User: The target is ribosome-binding factor A from Deferribacter: MEKGYRARRVSELIREELSKLIIYEVKDPLVKSVIITAVKVSNDLSLAKIYFRSYDLEMDLNDVLKGLNRSKGFLRENIKKSLRLKKIPSLEFYIDDVVDEGLKIDNIIKKLHDS

The starting antibody Fv is: VH: QVQLQESGPGLVKPSETLSLTCTVSGGSVSSSYQQLGWIRQPPGKGLEWIGSIVNGEVLLYNPSLKSRVTISVDTSKNQFSLKMNSMTAADTAVYYCARATARSLSKSSGKPTAGIDYWGQGTLVTVSS VL: QSALTQPPSVSGAPGQRVAISCTGSSANIGAGSSVHWYQQLPRTAPKLLIYGNDKRPSGVPDRFSGSQSGTSASLVITGLQPEDEADYFCQSRDASNFEWVFGTGTKVTVL

Structure prediction before any mutation:
Amino acid sequence: MEKGYRARRVSELIREELSKLIIYEVKDPLVKSVIITAVKVSNDLSLAKIYFRSYDLEMDLNDVLKGLNRSKGFLRENIKKSLRLKKIPSLEFYIDDVVDEGLKIDNIIKKLHDS
Amino acid sequence: QVQLQESGPGLVKPSETLSLTCTVSGGSVSSSYQQLGWIRQPPGKGLEWIGSIVNGEVLLYNPSLKSRVTISVDTSKNQFSLKMNSMTAADTAVYYCARATARSLSKSSGKPTAGIDYWGQGTLVTVSS
Amino acid sequence: QSALTQPPSVSGAPGQRVAISCTGSSANIGAGSSVHWYQQLPRTAPKLLIYGNDKRPSGVPDRFSGSQSGTSASLVITGLQPEDEADYFCQSRDASNFEWVFGTGTKVTVL
């Protein structure tokens, strides 16, 4: 219970800091469009699972993932400095592919009717 | 079916603030994988993008208008709004709200495409003394 | 923010073929951003006509087709009909800042 609270708080701090780094520090065009949708830190604080989307609706998210993985060391080091964490979680990036039901259905219907 | 409807005043005095609201039905203003935008068209002229909200979270603005434009969302009313300060005669135009959605949701490789598939009917805003 | 360049007007007789060019730059179409096309009938809102360079939404006749090459795109109308008389706009997106970028517009006149 104490660990669950701490992991959740560290998740919130990482999400906030990572979002700032992407807006202000990252130059890679593939990474610049990233929206962090969730961060889940393990109870032992060794791993941060980071879920993302792009605000460029026409961006190939697999290319964005490659860009994030290239930037991983830079991002982790800056999070370490900013948050003053003694133990720095490893970063793992995941595409957030959850789509709400209304938009999913609308897109399916349009694809069925398009030439 | 998704519908967009603009509402707001048709007449604005110079130097005052325009306030427009777009009501969305048949969809959600907070949906992922969509871009909701404001576009204007001066009489007899082309289309100019004003700004957007993407994935219900990220605001994008036309740099030439950014200093006087604010876009906001009211999820409880399923609306998104435009405020534009310091209106002049050059701002007289038909104002549209619009939606683009990604038409590829697969994890597989491939480029999503996002045309503007829904437009409001437009509302004429005249800036006049 | 730069616009995509279109001819101001094109014309054709019923049954003929017309083509509308849309010229962008390395910042948008040339960077791989998709091109979309809109038809705007008099006193109405624009309507999506072509999306993703070459795809037609449901309800759009197959006499409308789109293509993209390099920094440019083209809309072709074959079998021109009187109801095709309208304004046509291309649209793409700036690849670095993700802004919607519209074309200057083309009036199609049916003779």

Advisor: All structures and binding outcomes here are computed predictions, not laboratory measurements.

User: The first trial is T to Y at position H:113, numbering each chain sequentially, with H: and L: marking the binder's heavy and light chains. The threonine grazes target E58. What happens?

Advisor: Predicted binding is about the same, so the start remains the running best. The pose shifts, but tyrosine also only grazes E58, so its ring seems to add little.

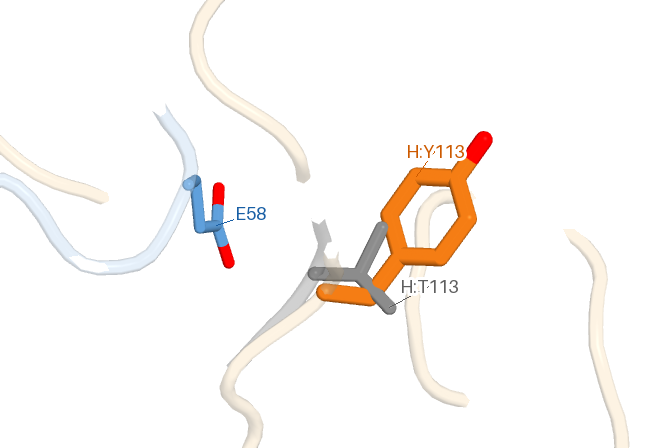
T to Y at position H:113 near target E58, with the old binder overlaid on the new pose (old side chain gray, new orange, target blue). Only one of the repeated predictions is pictured each time, with dashes for its possible hydrogen bonds; a bond that most other predictions lack is treated as absent in the text.

User: H:Y33 rests against target R53 and V99 and hydrogen-bonds to the D96 backbone. What about Y to S at position H:33?

Advisor: The design is predicted to bind about as tightly, and the edit is dropped. Serine merely brushes target L57 in a shifted pose. The contacts don't explain why losing the ring costs so little.

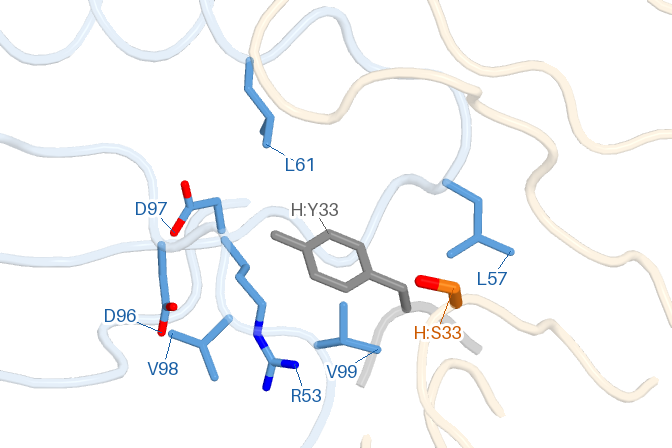
Y to S at position H:33, with target R53, L57, D96 and V99.

User: Next come V to T at position H:54, D to S at H:117, Y to F at L:51 and R to F at L:56. On the target, H:V54 touches Y55 and L57, H:D117 pairs with K110, and L:Y51 and L:R56 hydrogen-bond to D114 and S115, respectively.

Advisor: Together they are predicted to diminish binding, and none is kept. No reliable pose emerges. Removing several polar partners may matter, but no edit is isolated.

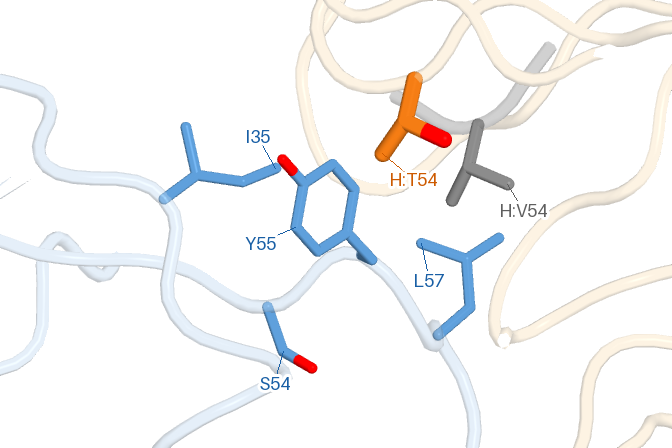
V to T at position H:54, with target Y55 and L57.

User: What about G to H at position H:110, H to A at L:36, R to Y at L:56 and F to Y at L:98? In order, the old residues graze target D60, hydrogen-bond to E58, hydrogen-bond to S115, and lie against S33, Y55 and D56.

Advisor: This variant is predicted to bind more weakly, so the running best stands. Its placement is uncertain, though losing a partner for target E58 is one possible cause.

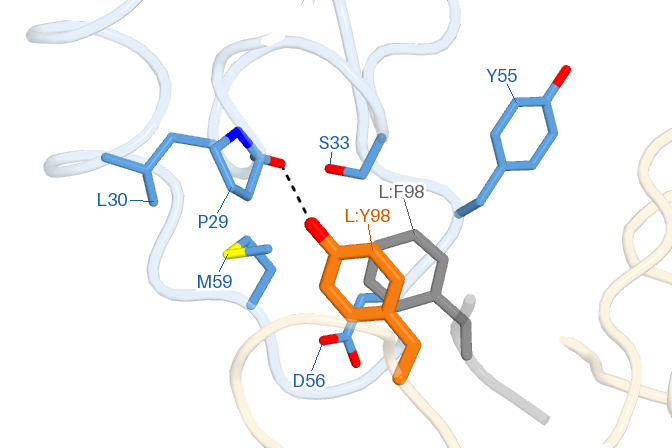
F to Y at position L:98, with target S33, Y55 and D56.

User: And S to G at position H:109, where serine makes no lasting contact?

Advisor: Predicted binding hardly moves, and serine stays. Glycine just reaches target N62, suggesting a peripheral position.

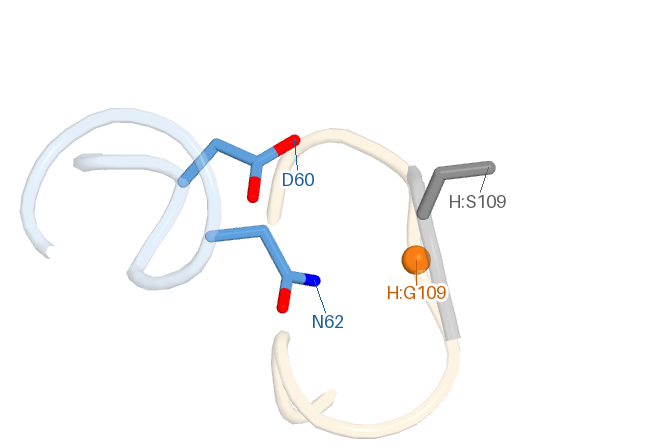
S to G at position H:109, with target D60 and N62.

User: Now take V to I at position H:54, A to K at H:114, S to K at L:33 and S to T at L:58. On the target, H:V54 meets Y55 and L57, H:A114 meets L57 and E58, L:S33 skims E58, and L:S58 touches H113 and D114.

Advisor: The set is predicted to diminish binding and is discarded. Lysine might crowd the space alanine occupies, but with combined edits and no dependable pose, that is a guess.

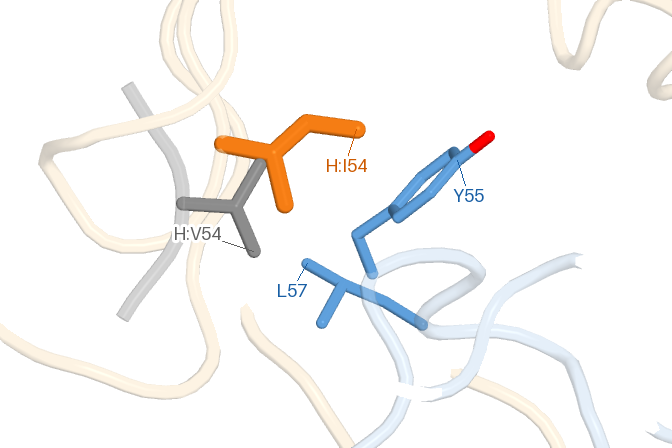
V to I at position H:54, with target Y55 and L57.

User: H:P112, in CDR-H3, sits against target E58 and M59. How does P to V at position H:112 fare?

Advisor: With valine, the design is predicted to bind more weakly, so proline stays. The new contacts are unresolved. Valine may fail to support the loop shape proline favors while offering little in exchange.

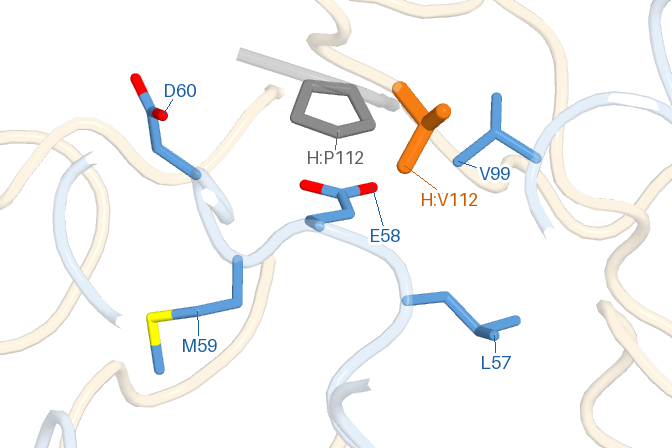
P to V at position H:112, with target E58 and M59.

User: In CDR-H2, H:N55 touches target I35 and hydrogen-bonds to the S54 backbone. What does N to F at position H:55 do?

Advisor: It is predicted to boost binding and gives a new running best. Phenylalanine lies against target I35, R53, S54 and L57. Covering this partly nonpolar patch probably outweighs the lost hydrogen bond.

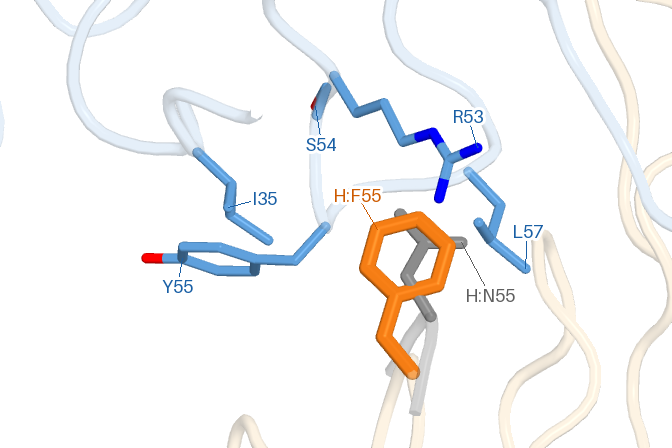
N to F at position H:55, with target I35, R53, S54 and L57.

User: Next are V to S at position H:54, L to I at H:105, G to Y at H:110 and P to Y at H:112. Valine touches target Y55, leucine grazes V99, glycine has no stable contact, and proline meets E58, M59 and D60.

Advisor: The combination is predicted to bind more tightly and becomes the running best. In a shifted pose, H:S54 hydrogen-bonds to the target's Y55 backbone, while H:I105 has no lasting partner. H:Y110 covers target L61, I95 and D100, hydrogen-bonding to D97 and the L61 backbone. H:Y112 touches target L103 and hydrogen-bonds to D100. Tyrosine's ring and hydroxyl plausibly suit this mixed nonpolar and acidic surface, though no edit can take sole credit.

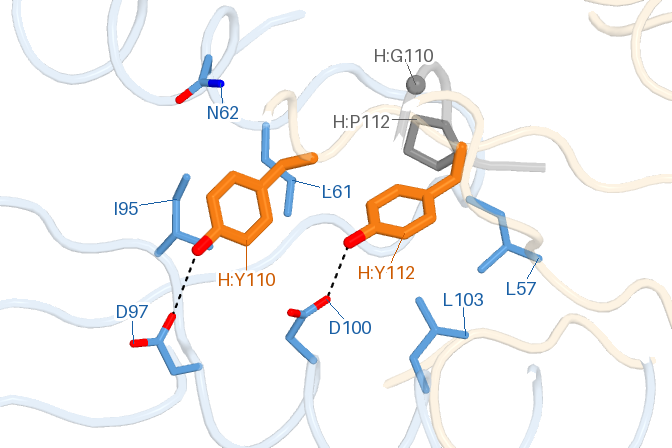
P to Y at position H:112 and G to Y at H:110, with target L61, I95, D97, D100 and L103.

User: What about T to I at position H:101, where threonine now brushes target L57?

Advisor: Binding is predicted to stay level, so threonine remains. Isoleucine touches L57 just as lightly, apparently burying little extra surface.

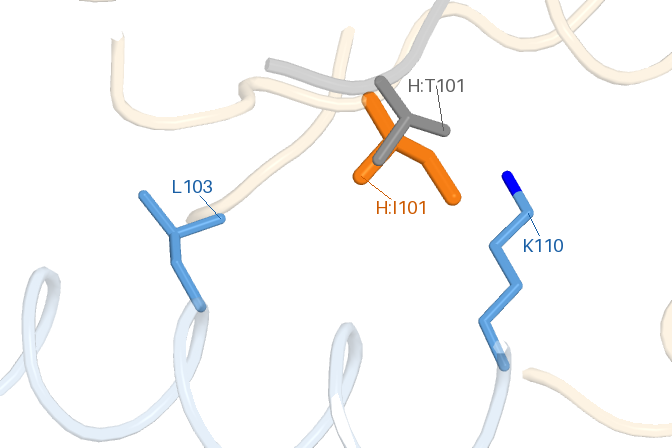
T to I at position H:101, with target L103 and K110.

User: And Y to H at position H:118, which currently has no consistent contact?

Advisor: No real change in binding is predicted, and tyrosine is retained. Histidine finds no partner either, which probably explains it.

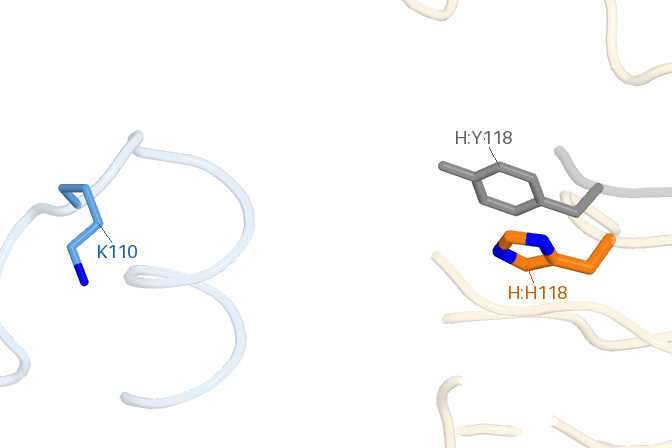
Y to H at position H:118, with target K110.

User: Consider V to F at position H:58, A to W at H:100, A to R at H:114 and F to D at L:98. On the target, H:V58 touches Y55, H:A100 skims L57, H:A114 meets L57 and E58, and L:F98 covers K32, S33, Y55, D56 and M59.

Advisor: This design is predicted to bind far more weakly and is set aside. No pose is trustworthy. Larger side chains may crowd target Y55 and L57, while aspartate gives up a broad aromatic contact.

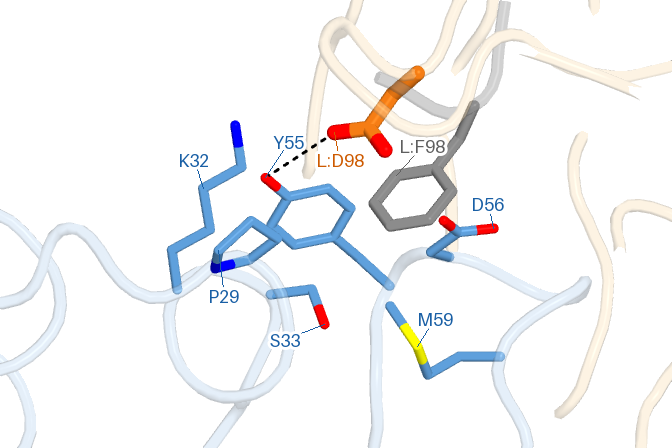
F to D at position L:98, with target S33, Y55, D56 and M59.

User: How about Y to W at position H:33, T to S at H:101, A to E at H:114 and D to Y at H:117? Tyrosine touches target L103, threonine grazes L57, alanine meets L57 and E58, and aspartate has no regular partner.

Advisor: These edits are predicted to diminish binding sharply, leaving the running best unchanged. The pose is unclear. Glutamate could repel target E58, but lysine and arginine at H:114 also appear in losing sets, so size may be the shared problem.

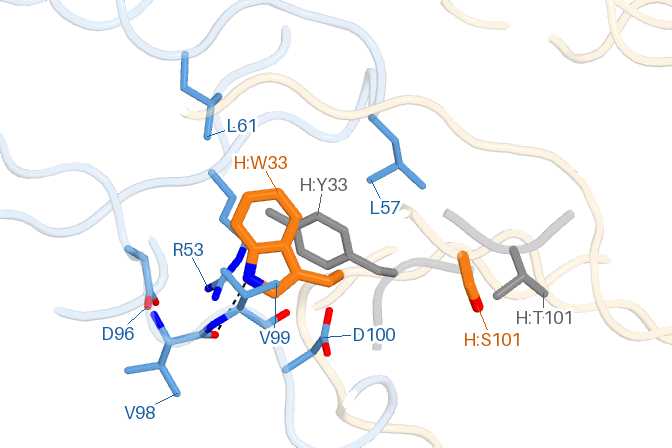
Y to W at position H:33 and T to S at H:101, with target R53, L57 and V99.

User: In CDR-L1, L:H36 hydrogen-bonds to target E58. What follows from H to K at position L:36?

Advisor: Lysine is predicted to boost binding and joins the running best. It forms a salt bridge with E58, whose negative charge likely suits it better than a mostly neutral histidine. The pose also shifts, which may contribute: H:S28 and H:S32 gain hydrogen bonds to target E101 and D100, while H:S54 and H:Y112 lose theirs.

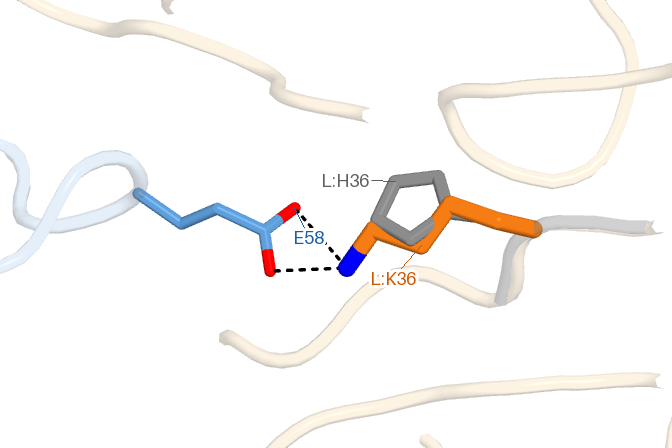
H to K at position L:36 near target E58, with the old binder overlaid on the new pose.

User: Which design is best overall?

Advisor: The one carrying H:S54, H:F55, H:I105, H:Y110, H:Y112 and L:K36 is predicted to bind far more tightly than the start, with moderate confidence in its interface: VH: QVQLQESGPGLVKPSETLSLTCTVSGGSVSSSYQQLGWIRQPPGKGLEWIGSISFGEVLLYNPSLKSRVTISVDTSKNQFSLKMNSMTAADTAVYYCARATARSISKSSYKYTAGIDYWGQGTLVTVSS VL: QSALTQPPSVSGAPGQRVAISCTGSSANIGAGSSVKWYQQLPRTAPKLLIYGNDKRPSGVPDRFSGSQSGTSASLVITGLQPEDEADYFCQSRDASNFEWVFGTGTKVTVL

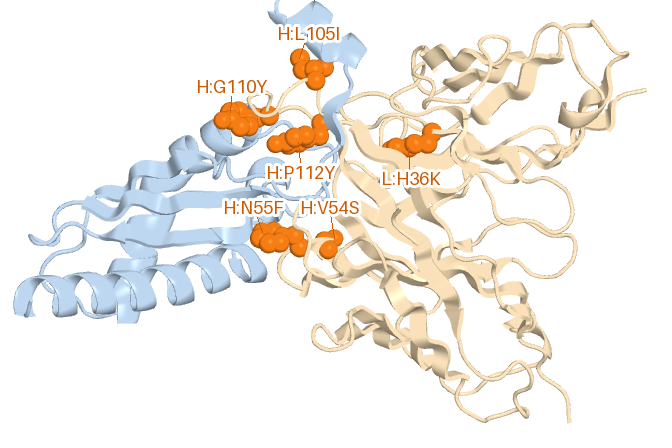
The final complex, with the target pale blue, the binder pale orange and changed side chains as orange spheres.

User: What does this target want from a binder?

Advisor: The predictions most clearly favor an aromatic ring at H:55, over target I35, T37 and R53, and a positive charge at L:36, beside target E58. As a group, they favor serine at H:54 by target Y55 and tyrosines at H:110 and H:112 around target L61, I95 and L103. The modelled interface also retains L:F98 against target Y55 and L:R93 paired with target D56.

Lone edits at lightly engaged positions offer little. The predictions disfavor valine at H:112 and, less certainly because those edits come in groups, large charged residues at H:114 or replacing L:F98.